# Designing a minibinder for D,D-heptose 1,7-bisphosphate phosphatase

The target is D,D-heptose 1,7-bisphosphate phosphatase from Alphaproteobacteria.

Target sequence: MPMREPFLVLLDRDGTINIDRHYLGDPAGLEFLPGALDGLTALRDAGAVLAIVTNQSGIGRGMFDREQADTVNDHLLAMLGAHGVEIAHVALCPHAPDEGCDCRKPAPGLAVEAAAATGLPLAQAWVIGDKSSDTGLADAVGARGILITADRLASPAEHFTARDLVEAAAIILAEQ

Starting binder: SEEEERRERERSLKKHNRKIAEKMLKIVEKTDPEKAEEFRKILEQIDEMPYEEADALIKAIHKEAFPGDDDFDR

Predicted starting complex, target first:
Amino acid sequence: MPMREPFLVLLDRDGTINIDRHYLGDPAGLEFLPGALDGLTALRDAGAVLAIVTNQSGIGRGMFDREQADTVNDHLLAMLGAHGVEIAHVALCPHAPDEGCDCRKPAPGLAVEAAAATGLPLAQAWVIGDKSSDTGLADAVGARGILITADRLASPAEHFTARDLVEAAAIILAEQ
Amino acid sequence: SEEEERRERERSLKKHNRKIAEKMLKIVEKTDPEKAEEFRKILEQIDEMPYEEADALIKAIHKEAFPGDDDFDR
């Protein structure tokens, strides 16, 4: 009967929780990746506090506006909530890649925002995503990174790899 | 049913792909209107394409609209 203290898990959205649709601005296009619900459920049961950290350059590029992005995120949270998974915070970077900001991953701003919003330290946090910008975010803030990939040879040697959120959850649970 | 949900997602994806392609083609036509017209003709068939072909078309249009950006949609 170990006492479990809450810990922060920062989650990429597209390509990690839901299928990547390239500039997704319509909630009808949301579809969970295989294993996403089971993995997030396992993390919740282990005491993880879940937050989304997402780059949405479609806003800065004019593909959709902030209201459309917020609607997609609200719908995703409703889908997760219907399955008993709560997201404590959504941190979103709206900038195009070359706008020069503090929040576009791997820059630390979204992680700092999520830690402030949840009251949980980044040193004990995990960052899970399918891009090197996600593991780079983990490096930038002293958190631990997991790269979602089918290709283990593509991963930097210092980060864990997982095929999906079920495997990512198993890694985290083994390391706690 | 799972089959009905797949059909709805497929319809949603086709609608999304068309919208995104049209927005990017407005950018392409400012610098290369001939290429934009070529893409528009191919786009007319996007609803008949397998997903992989439609996805490849979207990526090709994106490269023309935003050259030199490999991590663009995030």
């Amino acid at each position: 009967m170990p006492m479990r203290e809450p810990f922060l898990v920062l989650l990429d959205r597209d390509g990690t929780i839901n299928i990547d649709r390239h500039y997704l601005g319509d909630p009808a296009g949301l579809e969970f990746l295989p294993g996403a619900l089971d993995g997030l459920t396992a993390l919740r049961d282990a005491g993880a506090v879940l937050a989304i950290v997402t780059n949405q350059s479609g806003i800065g590029r004019g593909m959709f506006d902030r209201e459309q992005a917020d609607t997609v995120n609200d719908h995703l949270l409703a889908m997760l909530g219907a399955h008993g998974v709560e997201i404590a915070h959504v941190a979103l970077c709206p900038h195009a890649p070359d706008e020069g900001c503090d929040c576009r991953k791997p820059a630390p701003g979204l992680a700092v925002e999520a830690a402030a919003a949840t009251g949980l330290p980044l040193a004990q946090a995990w960052v899970i995503g399918d891009k090197s910008s996600d593991t780079g975010l983990a490096d930038a803030v002293g958190a631990r990174g997991i790269l979602i990939t089918a290709d283990r040879l593509a991963s930097p040697a210092e980060h864990f790899t997982a095929r999906d959120l079920v495997e990512a959850a198993a890694i985290i649970l083994a390391e706690q | 049913s799972e089959e009905e949900e797949r059909r709805e997602r497929e319809r949603s994806l086709k609608k999304h792909n068309r919208k995104i392609a049209e927005k990017m083609l407005k950018i392409v036509e400012k610098t290369d209107p001939e290429k934009a017209e070529e893409f528009r003709k191919i786009l007319e068939q996007i609803d008949e394409m397998p997903y992989e072909e439609a996805d490849a078309l979207i990526k090709a249009i994106h490269k023309e609209a935003f050259p030199g950006d490999d991590d663009f949609d995030r």

All structures and outcomes here are computed predictions, not laboratory measurements.

## Mutant 1

Problem: How does F66D look for binding?

Solution: Very poor; predicted binding deteriorates sharply, so the starting design stays. The binder's loop residue Phe66 rests against target Arg61, whereas the mutant cannot be placed reliably. Aspartate might seem a natural partner for arginine, but this spot apparently needs the ring's broad surface.

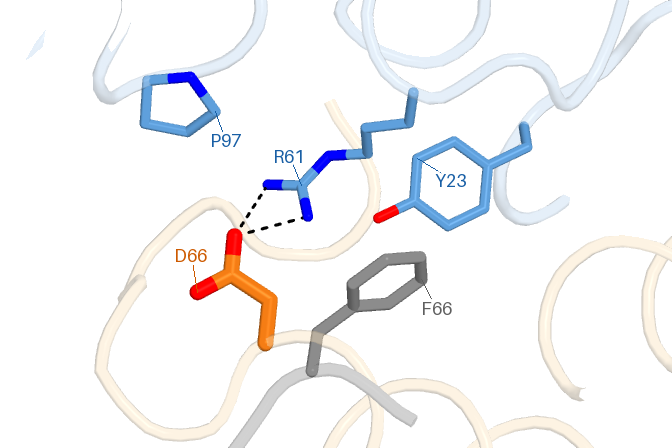
F66D near target Tyr23, Arg61 and Pro97, with the old side chain gray, the new one orange and target residues blue. The close-ups each come from a single predicted structure, whose polar contacts are dashed; a bond that most other predictions lack is treated as absent in the text.

## Mutant 2

Problem: What happens to binding when the binder carries R9F?

Solution: Binding is predicted to improve, and R9F is kept. In binder helix 1, Arg9 forms a salt bridge with target Glu31. Phe9 still touches Glu31 and also reaches target Arg21 and Gly29. Binder Arg6 takes over the salt bridge, despite nearing the positive target Arg21, so the design plausibly gains packing without sacrificing the charge pair.

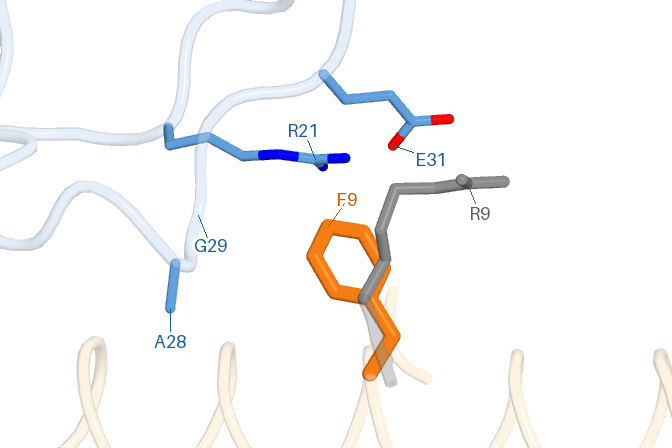
R9F with target Arg21, Ala28, Gly29 and Glu31.

## Mutant 3

Problem: D69Q with F72L: good idea or bad idea for binding?

Solution: Bad idea; modelled binding drops, and neither is kept. In the binder's tail, Asp69's salt bridge to target Arg61 becomes a hydrogen bond from neutral Gln69. Phe72 lies against target His22 and hydrogen-bonds through its backbone to Arg61, while Leu72 only grazes His22. Either loss could be responsible.

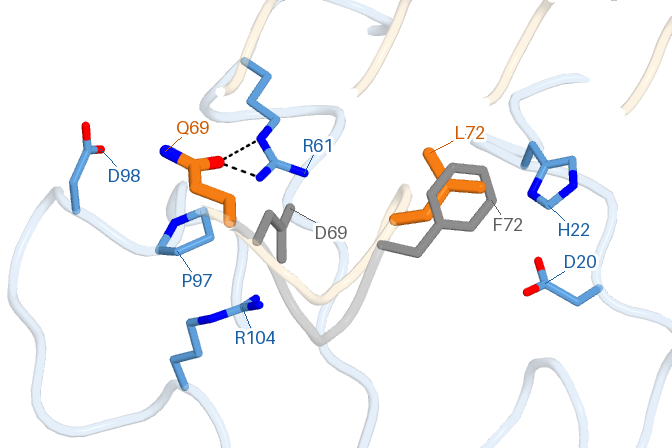
D69Q and F72L with target residues including His22, Arg61 and Arg104.

## Mutant 4

Problem: How does I58Y with F72D look for binding?

Solution: Poor; computed binding deteriorates, and both are discarded. In binder helix 3, Tyr58 touches target His22, as Ile58 does. Binder position 72 leaves target His22 and Arg61 to touch Lys131 and hydrogen-bond to Ser132. These polar contacts may not repay the lost ring, though Tyr58 could share the blame.

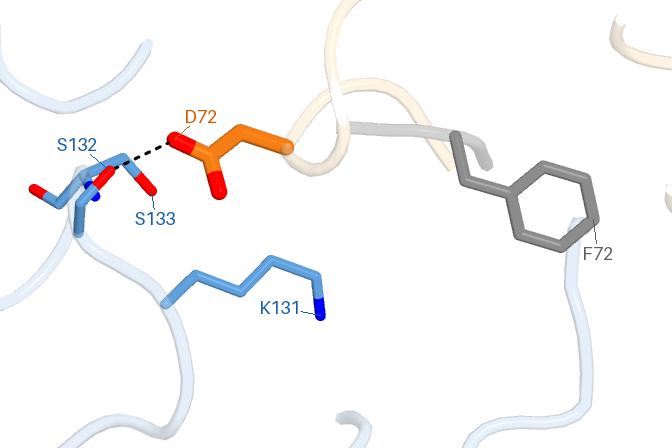
F72D near target Lys131, Ser132 and Ser133, with the old binder overlaid on the new pose.

## Mutant 5

Problem: What happens to binding when the binder carries K23V and M24L?

Solution: Binding is expected to deteriorate greatly, so the best design so far stands. Both helix 1 positions still touch target Met63, but valine cannot reproduce Lys23's hydrogen bond to that residue's backbone. Binder His16 and Tyr51 also lose hydrogen bonds, to target Tyr23 and Arg21 respectively. The helix may sit less well, but the two substitutions' effects cannot be separated.

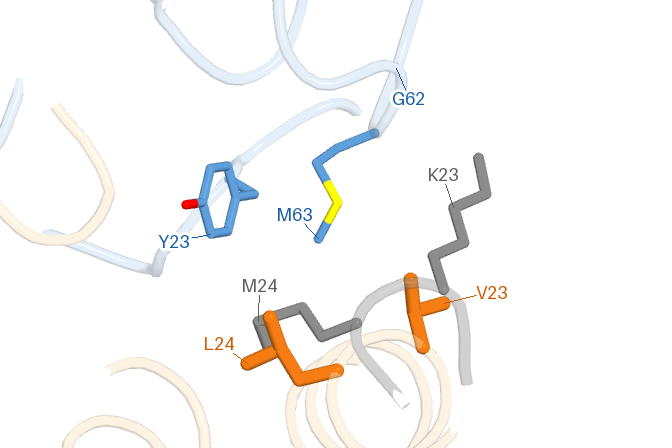
K23V and M24L with target Tyr23, Gly62 and Met63.

## Mutant 6

Problem: H62F plus F66D: good idea or bad idea?

Solution: Bad idea; predicted binding plunges, and both are dropped. In binder helix 3, His62 touches and hydrogen-bonds to target Tyr23, while Phe66 covers target Arg61 and Met63. The mutant has no dependable placement. Phenylalanine cannot supply histidine's hydrogen bond, but F66D is very damaging alone, so the cost of H62F is unknown.

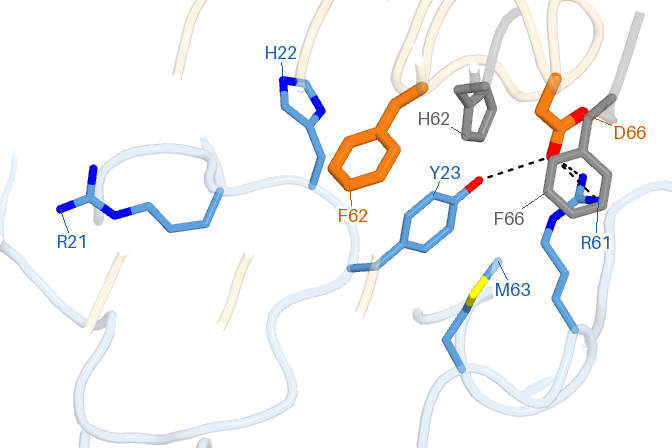
H62F and F66D with target residues including Tyr23, Arg61 and Met63.

## Mutant 7

Problem: How does D73G look for binding?

Solution: Promising: modelled binding improves, and D73G joins R9F. In the binder's tail, Asp73 hydrogen-bonds to target His22 and Tyr23 but lies near the negative target Asp20. Gly73 instead hydrogen-bonds through its backbone to target Ser57. Relief from repulsion, perhaps helped by glycine's flexibility, seems to outweigh the lost contacts.

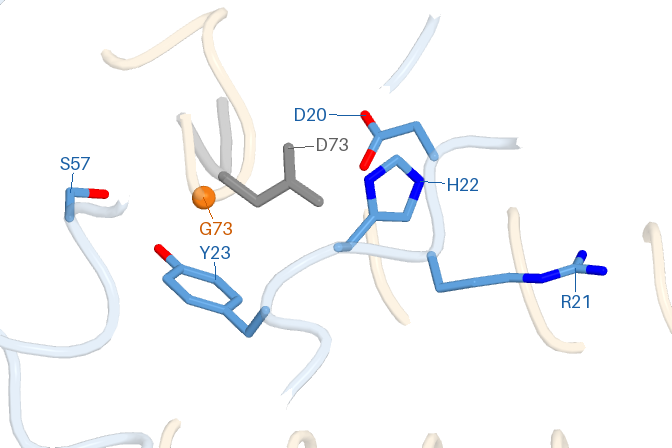
D73G with target Asp20, Arg21, His22, Tyr23 and Ser57.

## Mutant 8

Problem: What happens to binding with H16Q and I58M?

Solution: Binding is predicted to improve, and both carry forward. In binder helix 1, His16 touches target Leu24 and hydrogen-bonds to the backbone of Arg21 and His22. Gln16 instead rests against target Asp26, and binder Ile20 gains contact with target Met63. Neither Ile58 nor Met58 consistently touches the target here. The helix may settle more snugly, but neither substitution can take sole credit.

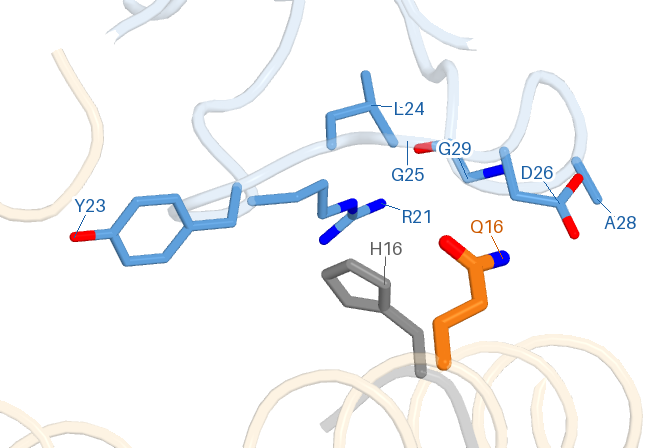
H16Q with target residues including Arg21, Leu24 and Asp26.

## Mutant 9

Problem: Is F72W a good idea or a bad idea?

Solution: Neither, really. Computed binding holds steady, and Phe72 stays. That binder residue lies against target His22 and Tyr23. Trp72 loses Tyr23 but keeps His22 and adds a hydrogen bond to it from its own backbone, apparently an even trade.

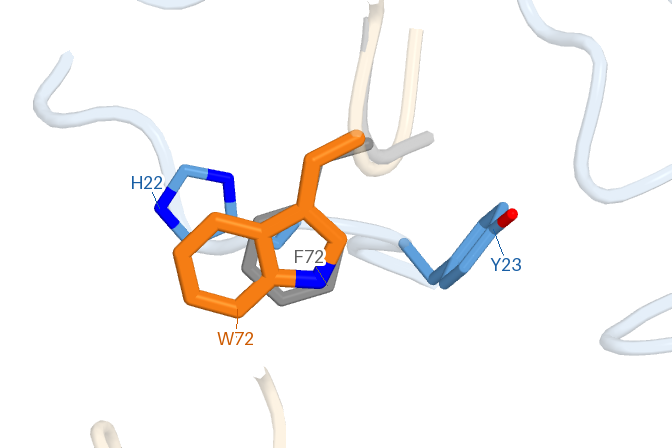
F72W beside target His22 and Tyr23.

## Mutant 10

Problem: How does I20V look for binding?

Solution: Unremarkable, with predicted binding about unchanged, so Ile20 remains. In binder helix 1, isoleucine spans target Tyr23 and Met63, while the shorter valine reaches only Tyr23. The loss may matter little because other binder residues also cover target Met63.

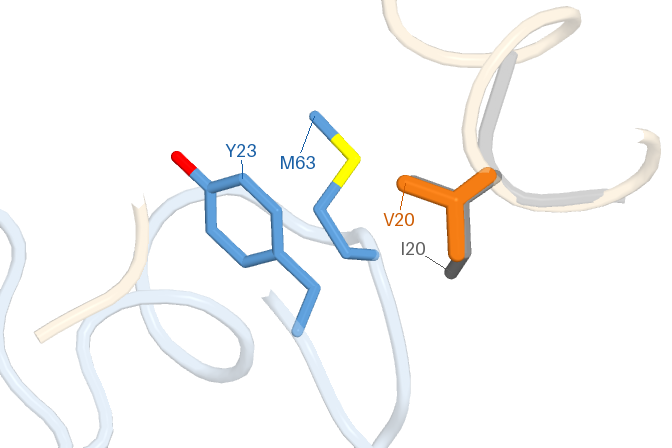
I20V beside target Tyr23 and Met63.

## Mutant 11

Problem: What happens to binding when the binder carries Y51D?

Solution: Binding is expected to deteriorate, and Tyr51 is retained. This helix 3 residue only brushes target Arg21, and Asp51 makes no lasting contact, so direct contacts explain little. The effect may be indirect: binder Phe9, Phe72 and Gly73 lose contacts with target Arg21, Tyr23 and Ser57, respectively.

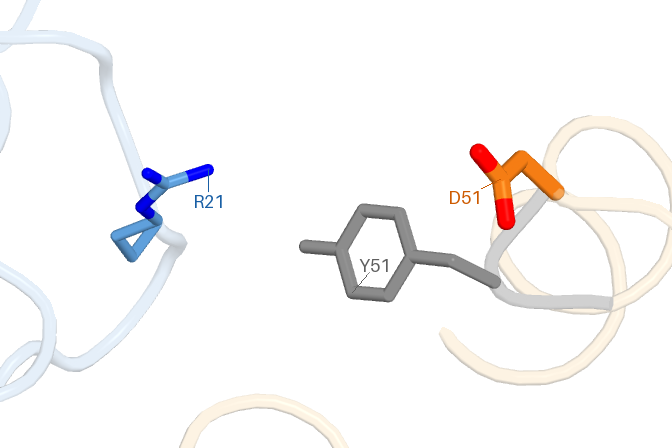
Y51D with target Arg21.

## Mutant 12

Problem: F72H: good idea or bad idea for binding?

Solution: Neither; modelled binding stays about level, and the best design so far stands. Binder His72 keeps Phe72's contact with target His22 but loses Tyr23, while binder Asp55 and Met58 also engage His22. Together with F72W, this suggests that different aromatic rings can serve here.

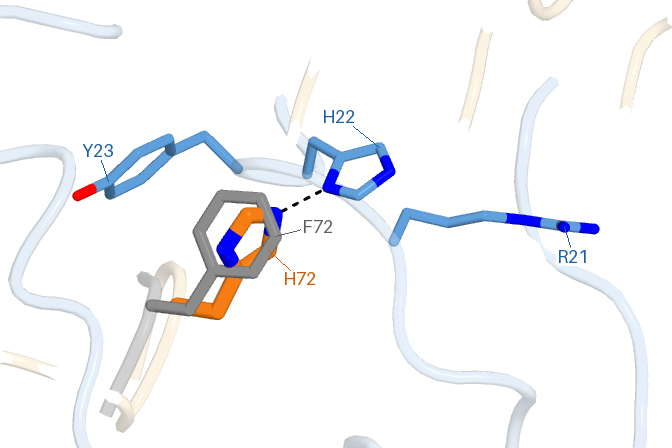
F72H with target Arg21, His22 and Tyr23.

## Mutant 13

Problem: How does L13V look for binding?

Solution: Poor; predicted binding deteriorates, so Leu13 stays. In binder helix 1, leucine touches target Arg21 and Gly29, but valine reaches only Arg21. Its shorter reach and weaker preference for helices may outweigh the hydrogen bonds gained elsewhere.

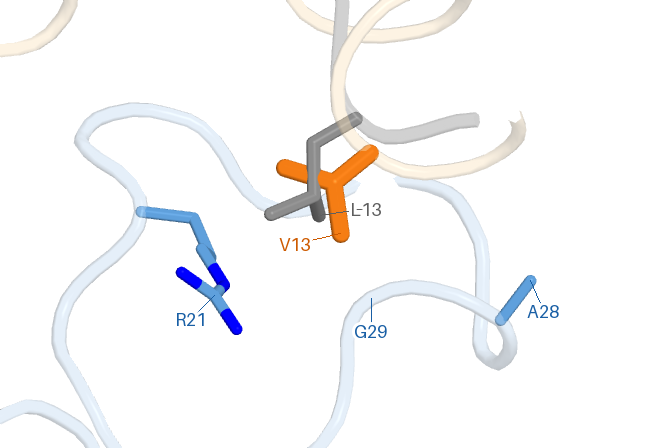
L13V with target Arg21, Ala28 and Gly29.

## Mutant 14

Problem: What happens to binding with F9E?

Solution: Computed binding weakens, and Phe9 is retained. The binder's ring covers target Arg21, Gly29 and Glu31, whereas Glu9 merely skims target Ala28. Binder Arg6 also loses its salt bridge to Glu31. Lost packing is a likely cause, and the target's glutamate may repel the new one.

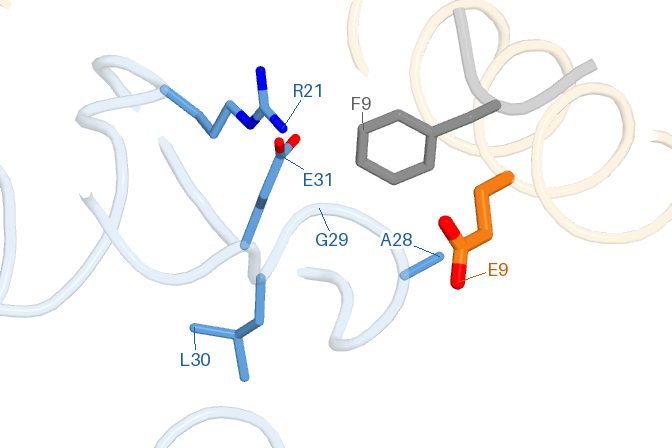
F9E with target residues including Arg21, Ala28, Gly29 and Glu31.

## Mutant 15

Problem: L13Q with K23Y: good idea or bad idea?

Solution: Bad idea; predicted binding drops steeply, and neither is kept. Binder Gln13 hardly reaches target Arg21 and loses leucine's contact with Gly29. Binder Tyr23 still touches target Met63, but its hydrogen bond goes to the backbone of Arg61 instead of Met63. Binder Gln16 and Met24 lose target Asp26 and Met63, respectively. Either substitution could be unsettling helix 1.

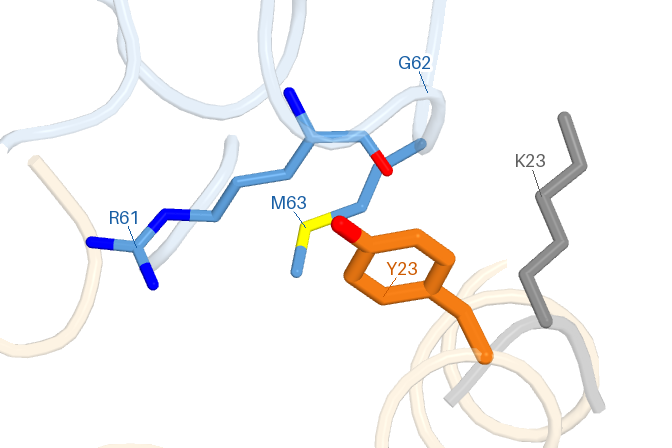
K23Y with target Arg61, Gly62 and Met63.

## What this target wants from a binder

The best design overall carries R9F, H16Q, I58M and D73G. It is predicted to bind far better than the starting design, with a confidently modelled interface.

Final binder: SEEEERREFERSLKKQNRKIAEKMLKIVEKTDPEKAEEFRKILEQIDEMPYEEADALMKAIHKEAFPGDDDFGR

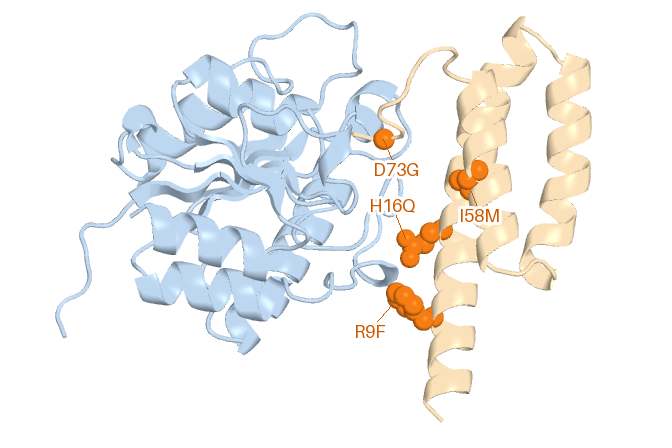
The whole final complex, with the target pale blue, the binder pale orange and side chains that differ from the start as orange spheres.

Along binder helix 1, the predictions favor large nonpolar side chains, Phe9 and Leu13, against target Arg21 and Gly29, with binder Arg6 pairing with target Glu31. Binder Gln16, beside target Asp26, is favored together with Met58. Around target Met63, binder position 20 accepts isoleucine or valine, while the long side chains of Lys23 and Met24 seem worth keeping, although they change only in paired substitutions.

In helix 3 and the tail, the favored design sets binder His62 against target Tyr23, with aromatic Phe66 and acidic Asp69 at target Arg61. The predictions also favor an aromatic ring at binder position 72, against target His22, and glycine at 73. Binder Asp71 forms a salt bridge with target Arg104, and binder Arg74 does so with target Asp12, Asp20 and Asp130, though neither position is tested.

The predictions argue against acidic side chains at binder positions 9, 51, 66 and 73, and against shortening Leu13. Overall, they favor broad packing against the target's surface, with charges placed where they meet an opposite charge without displacing a well-seated ring.